# Tuning a minibinder against RimM

A tryptophan, set between phenylalanines and close to several acidic side chains, marks this binding site on RimM, a ribosome maturation factor from Campylobacterales. The starting design was a 70-residue minibinder that laid an N-terminal loop across this region and two helices against the neighboring surface. All structures and binding effects here were computed rather than measured.

Target sequence: MGKTIKSMLQKNPDKIVIATVGKTFGFKGFLKLHIHSDFTEQFQKKRVWKSSRGDLEIESFDEKKSHVKFVGFDSLEVAKQLTHTKLFSSVDESRELCELGEDEFFWFDIFGLEIIENGEKLGVVKDIDRIAGTDYLQIETDPKLVESGSPKLFLIPYLDRYVLNVDIENREIETTGAKDILEAS

Starting binder: EEKLQRSQYGNAGKSPKYLLAVLLYAIVIEIFEAIRTNPEVSKEDKEIARAIAKILFRALAEMIEELSKQ

The two are predicted to dock like this:
Amino acid sequence: MGKTIKSMLQKNPDKIVIATVGKTFGFKGFLKLHIHSDFTEQFQKKRVWKSSRGDLEIESFDEKKSHVKFVGFDSLEVAKQLTHTKLFSSVDESRELCELGEDEFFWFDIFGLEIIENGEKLGVVKDIDRIAGTDYLQIETDPKLVESGSPKLFLIPYLDRYVLNVDIENREIETTGAKDILEAS
Amino acid sequence: EEKLQRSQYGNAGKSPKYLLAVLLYAIVIEIFEAIRTNPEVSKEDKEIARAIAKILFRALAEMIEELSKQ
Repeated sequence: MGKTIKSMLQKNPDKIVIATVGKTFGFKGFLKLHIHSDFTEQFQKKRVWKSSRGDLEIESFDEKKSHVKFVGFDSLEVAKQLTHTKLFSSVDESRELCELGEDEFFWFDIFGLEIIENGEKLGVVKDIDRIAGTDYLQIETDPKLVESGSPKLFLIPYLDRYVLNVDIENREIETTGAKDILEAS
Repeated sequence: EEKLQRSQYGNAGKSPKYLLAVLLYAIVIEIFEAIRTNPEVSKEDKEIARAIAKILFRALAEMIEELSKQ
């Protein structure tokens, strides 16, 4: 699981790992659900989820405790078979099931966008990392700049101080101060 | 003010070593920017800070790139 998000999306756009099943809780088939997604509410929906162990239907989900119960797994002995199971979603399912707020974007819609600062292309978004509540854009530096001595990769915080505009339609992110970080490298 | 981005996977599949390298990179950004924009820091001290930041940014970027291939 050390692969980049870009690699995962390019290989399996229908296998976004949104949660991992943890240990059993109690004797009636409940399990801890380790949620990777920001959209915990999607697990309240009564539907069949694709998983690393085939299709699973959620019977109930306790959002506060992150406990899940799957249809047909009613005892400790049967439910413990599901520990370490990965639950999958897709880009298409994400758009249907998950709501974005004003000026919010899915990470997968930001991948591949060009970083433009003062009319100059600095690179393209290769990945996003979340550290201490802040997202960092991992930028693959434009080859012309790498040839001139810039590092192949640099990061910028996804903050208003650095990110002026995100244009999904034109596939561009307008920045300020990102060139300073790149030049300091 | 921060704009939250929404992820279906967060840091899933990223190793603790990779995330540590990113954290250290983020810390260097904060320190570099604080020094660069502080009018009470001398020009000479800003040049020293920039030289140090260059070493750290380079090393950490290489680590992030290498660890992302695993």

A script chose the mutations. Each trial was built on, and compared with, the best design so far, called the incumbent. Mutations always refer to the binder.

## Trial 1: Leu4→Asn + Arg58→Val

The predicted verdict on Leu4→Asn + Arg58→Val was neutral for binding. In the second helix, Arg58 had hydrogen-bonded to the backbone of target Gly149 and Ser185, whereas valine only rested against Ser185. In the loop, Leu4 had no stable partner, and asparagine merely grazed the target. The arginine's hydrogen bonds looked dispensable, and the starting design stayed.

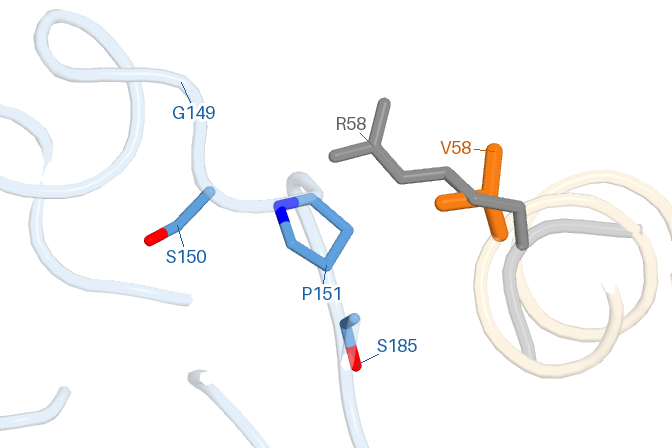
Arg58→Val near target Gly149 and Ser185, with the old side chain gray, the new one orange and target residues blue. Each close-up shows one of several predicted models, with close polar atoms joined by dashes; the description keeps to bonds found in a majority of the models.

## Trial 2: Ile64→Asn

Relative to the incumbent, Ile64→Asn greatly weakened the predicted association. Ile64, in the second helix, had nestled against target Leu153 and Leu155. Asparagine hardly reached them, and binder Tyr25 lost its hydrogen bond to the Leu155 backbone. A polar amide was probably a poor cover for this greasy patch.

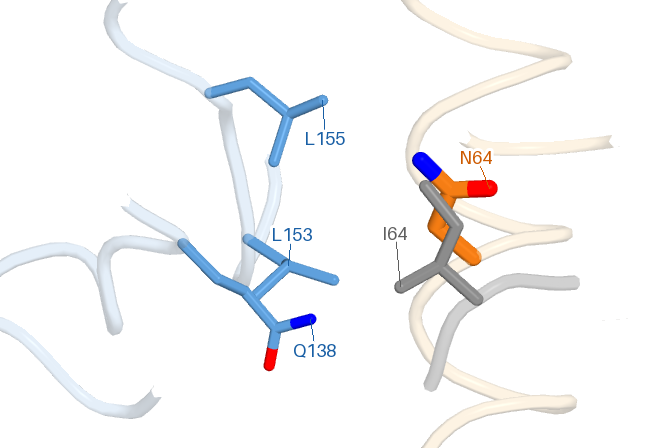
Ile64→Asn beside target Gln138, Leu153 and Leu155.

## Trial 3: Glu2→Gln + Ala26→Glu

With Glu2→Gln + Ala26→Glu in place, the binder was predicted to underperform the incumbent. Gln2 kept the loop's contact with target Leu159 but lost the hydrogen bond to Thr134. In the first helix, Glu26 lay against target Tyr136 as alanine had, putting a charge where a methyl group had been. Either change could have been responsible.

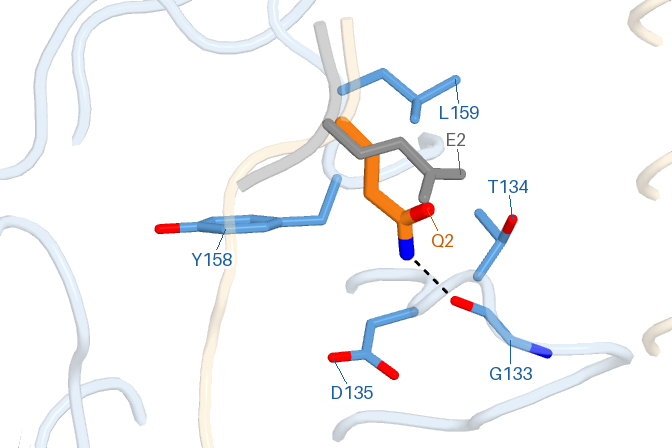
Glu2→Gln near target Thr134, Tyr158 and Leu159.

## Trial 4: Gln5→His + Ile64→Ser

The binder with Gln5→His + Ile64→Ser was expected to bind far less avidly than the incumbent. His5 sat against target Phe105, Trp107 and Tyr158 but lacked the glutamine's hydrogen bonds. Ser64 lost touch with the target's leucines, and the backbone bond made by binder Tyr25 vanished again. Given trial 2, losing the isoleucine could have sufficed, leaving the histidine's effect unknown.

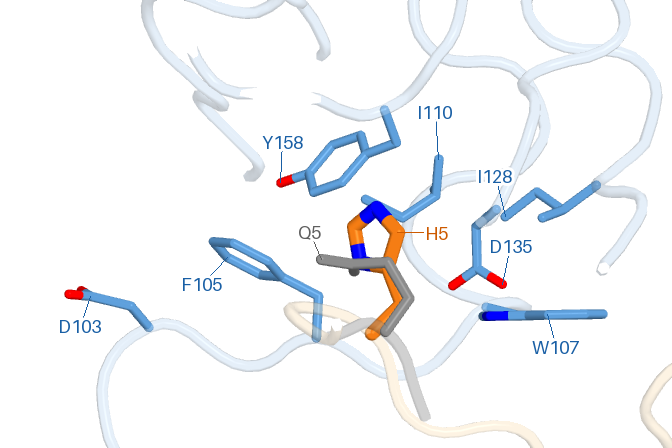
Gln5→His among target Phe105, Trp107, Ile110 and Tyr158.

## Trial 5: Arg6→Met

Judged against the incumbent, the Arg6→Met variant's modelled hold was neither firmer nor looser. Methionine preserved this loop position's packing against target Phe39, Leu100 and Glu104, without the salt bridge to Glu104 or the backbone bonds to Phe105 and Trp107. A long side chain apparently mattered more here than a positive charge.

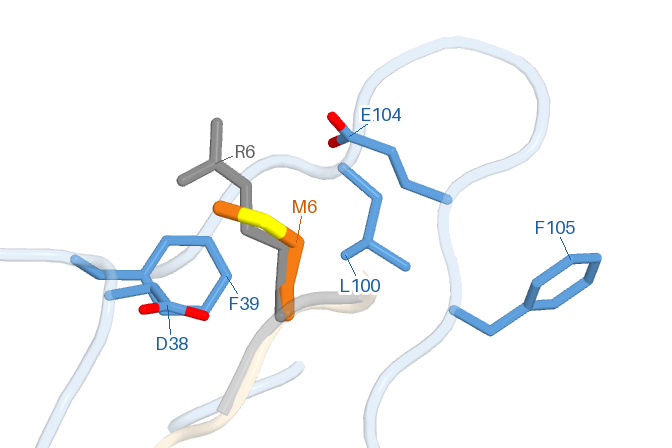
Arg6→Met beside target Phe39, Leu100 and Glu104.

## Trial 6: Gln5→Val + Arg6→Lys

The computed interface for Gln5→Val + Arg6→Lys was better than the incumbent's. Val5 gave up the glutamine's side-chain hydrogen bonds and settled among target Trp107, Ile110, Ile128 and Tyr158, keeping the backbone bond to Arg130. Lys6 retained the arginine's interactions and added contact with target Asp38.

A compact hydrophobic residue plausibly suited the nonpolar surroundings of position 5, although neither mutation was tested alone. Both were carried forward in the new incumbent.

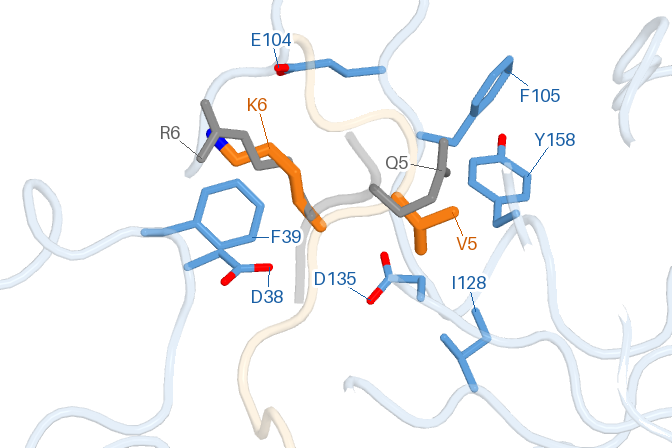
Gln5→Val + Arg6→Lys near target Asp38, Phe39, Glu104, Ile128 and Tyr158.

## Trial 7: Gly10→Pro

Gly10→Pro came out as stabilizing for predicted binding. Glycine had only brushed target His36, while proline leaned on target Arg130, which binder Leu4 now contacted too. Proline restricts the backbone, so it may have steadied the loop as well as adding surface. The gain came even though binder Lys6 lost its salt bridge to target Glu104. The proline joined the incumbent.

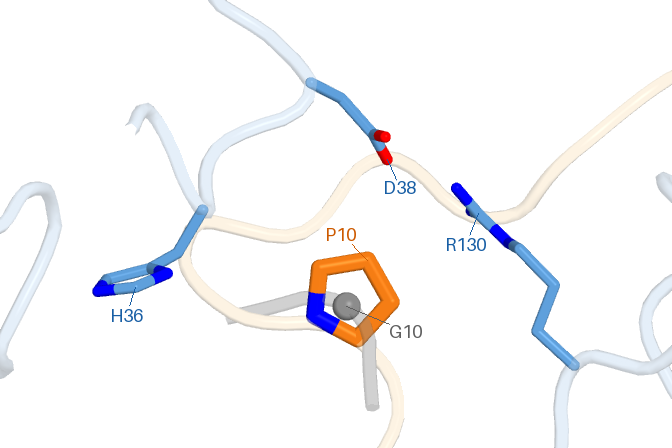
Gly10→Pro near target His36, Asp38 and Arg130.

## Trial 8: Leu19→Val + Glu65→Asp

Relative to the incumbent, Leu19→Val + Glu65→Asp sharply weakened the computed association. Leu19, in the first helix, had pressed against target Ile131, which the shorter valine scarcely reached. In the second helix, Glu65 had skimmed target Lys152 and Leu153, and aspartate formed a salt bridge with Lys126. Lost hydrophobic packing was a plausible cause, but this trial alone could not separate the mutations.

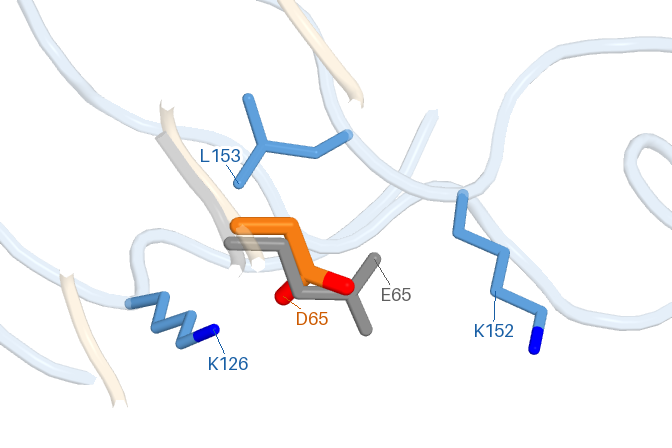
Glu65→Asp near target Lys126, Lys152 and Leu153.

## Trial 9: Gln8→Phe

With Gln8→Phe in place, the modelled binder fell far short of the incumbent. The loop's Gln8 had tucked against target Ile18, Phe39 and Trp107 while hydrogen-bonding to Ser37, Gln42 and Ser94. Phenylalanine touched more of the pocket, including Cys98, Phe106 and Phe108, but its ring could not replace those side-chain bonds. The pocket seemed to need a polar partner, and the ring may also have crowded it.

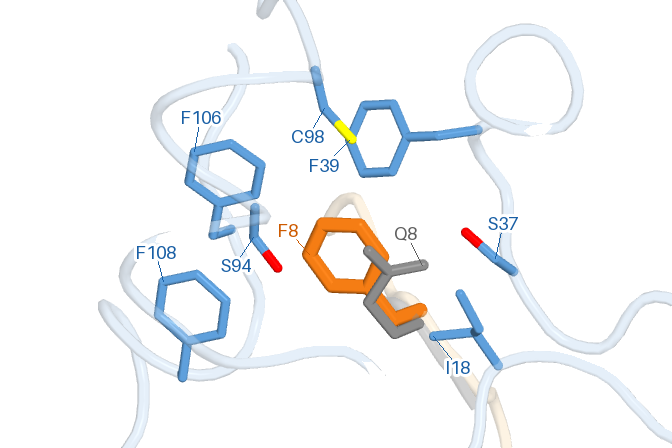
Gln8→Phe among target Ile18, Ser37, Phe39, Ser94 and Phe106.

## Trial 10: Ala53→Tyr + Arg58→Ser

The binder with Ala53→Tyr + Arg58→Ser was expected to bind about as avidly as the incumbent. Tyr53 barely met target Ala184, just like the alanine, and Ser58 gave up the arginine's contacts with Gly149 and Ser185. This stretch of the second helix appeared tolerant, and the incumbent stood.

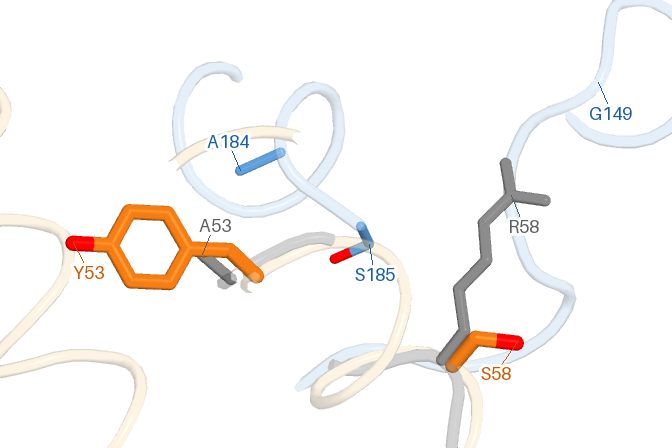
Ala53→Tyr + Arg58→Ser near target Gly149, Ala184 and Ser185.

## Trial 11: Lys6→Asp + Lys14→Arg

Judged against the incumbent, the Lys6→Asp + Lys14→Arg variant's predicted hold was much looser. The binder shifted on the target, and Asp6 lost the lysine's packing and its backbone bonds to target Phe105 and Trp107. Further along the loop, Arg14 kept the salt bridge to target Asp127 but lost the one to Asp129, along with the hydrogen bond to the Ile128 backbone.

A short, negative side chain probably fitted poorly near target Asp38 and Glu104, where arginine, methionine and lysine had all been accommodated. Arg14 may have shared the blame.

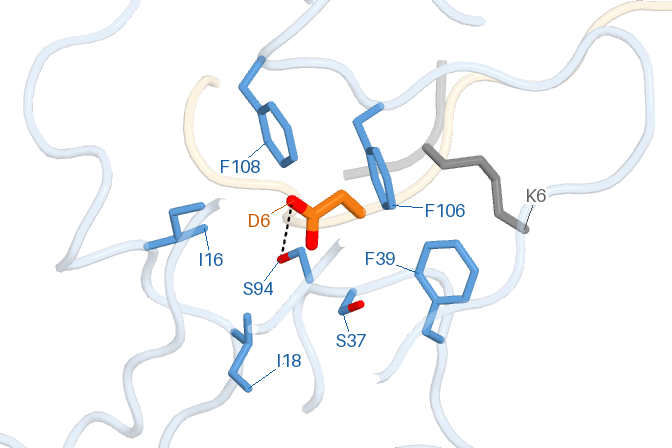
Lys6→Asp with target Ile18, Ser37, Phe39 and Phe106.

## Trial 12: Arg36→Gln

The computed interface for Arg36→Gln was about equal to the incumbent's. Arg36, in the first helix, had formed a salt bridge with target Asp180, and glutamine found no lasting partner. The ion pair may have been worth little, or a new hydrogen bond from binder Glu33 to target Tyr162 may have compensated. Arginine stayed.

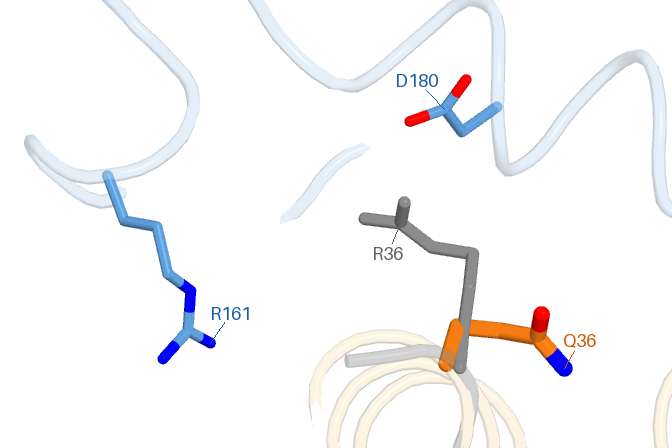
Arg36→Gln near target Arg161 and Asp180.

## Trial 13: Glu65→Phe

Glu65→Phe was predicted to be neutral for binding. Phenylalanine packed against target Leu153, which glutamate had only skimmed. The contacts did not explain why this hydrophobic pairing brought no gain, and it was not kept.

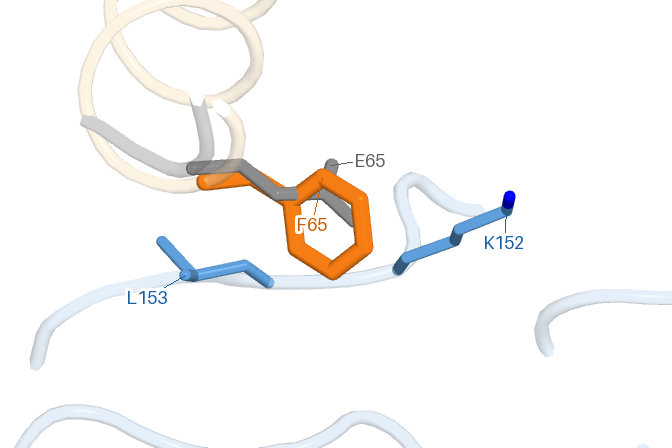
Glu65→Phe beside target Lys152 and Leu153.

## Trial 14: Arg58→Glu

Relative to the incumbent, Arg58→Glu left the predicted association essentially unchanged. Glutamate still lay against target Ser185, without the arginine's hydrogen bonds. Together with the valine and serine variants, this charge reversal suggested that position 58 contributed little. The incumbent remained.

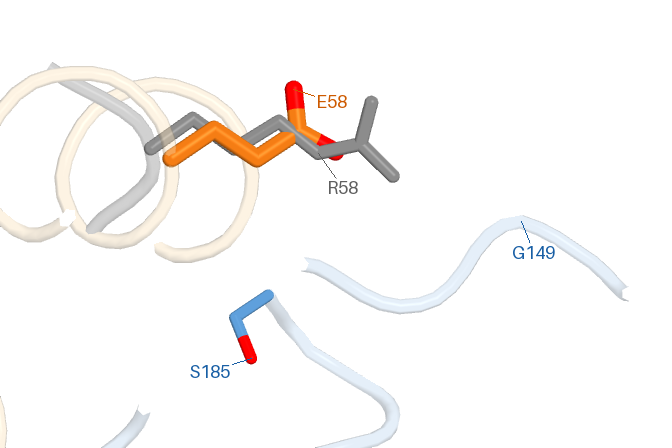
Arg58→Glu near target Gly149 and Ser185.

## Trial 15: Glu65→Asp

With Glu65→Asp alone in place, the modelled binder matched the incumbent and did not replace it. Aspartate made only glancing contact with target Leu153, much as glutamate had. This pointed to Leu19→Val, and its lost packing against target Ile131, as the likely source of the large drop in trial 8.

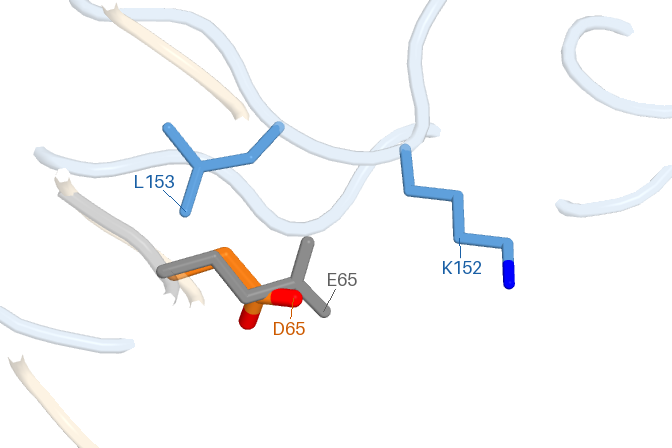
Glu65→Asp beside target Lys152 and Leu153.

## Trial 16: Gln70→Glu

The binder with Gln70→Glu was expected to bind about as avidly as the incumbent. The C-terminal glutamine had no regular contact, and glutamate only brushed target Lys3 and Thr4, presumably too lightly for its charge to matter. It was not adopted.

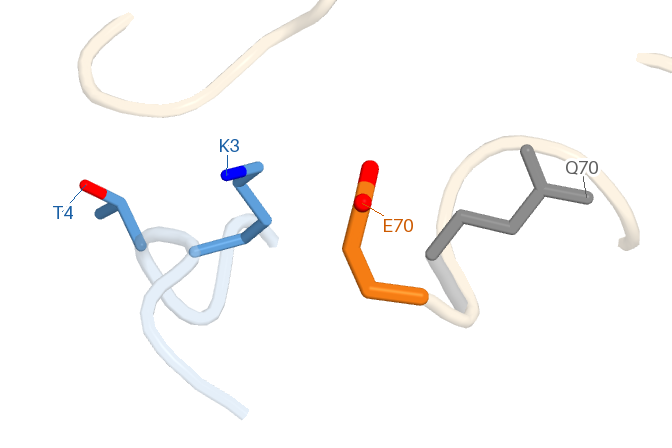
Gln70→Glu near target Lys3 and Thr4.

## The overall best design

The best design came from trial 7 and carried Gln5→Val + Arg6→Lys + Gly10→Pro, all in the N-terminal loop. It was predicted to bind far better than the starting design, with a confidently modelled interface.

Final binder: EEKLVKSQYPNAGKSPKYLLAVLLYAIVIEIFEAIRTNPEVSKEDKEIARAIAKILFRALAEMIEELSKQ

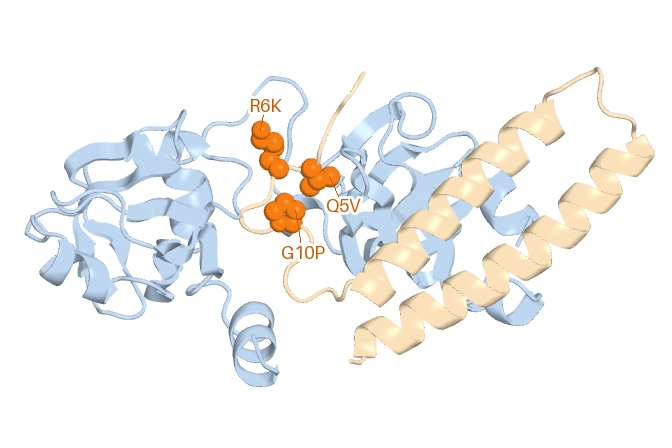
The final complex, with the target pale blue, the binder pale orange and side chains that differ from the start as orange spheres.

## What this target wants

The predictions favored a closely fitted loop around target Trp107. That meant a compact hydrophobic residue at binder position 5 and a long side chain at 6, with valine and lysine succeeding as a pair. It also meant glutamine at 8, bonding to target Ser37, Gln42 and Ser94, and proline at 10 against target Arg130. Binder Lys14 bridged target Asp127 and Asp129, though its value was never isolated.

Along the helices, the predictions favored hydrophobic side chains with enough reach: binder Leu19 against target Ile131, and binder Ile64 against the patch at target Leu153. Binder positions 36, 58, 65 and 70 accepted substitutions without predicted gain or loss.

The clearest things to avoid were a polar residue at binder position 64, phenylalanine at 8 and, by inference, a shorter side chain at 19. Aspartate at 6 and glutamate at 26 were also suspect, though each was tried only alongside another mutation.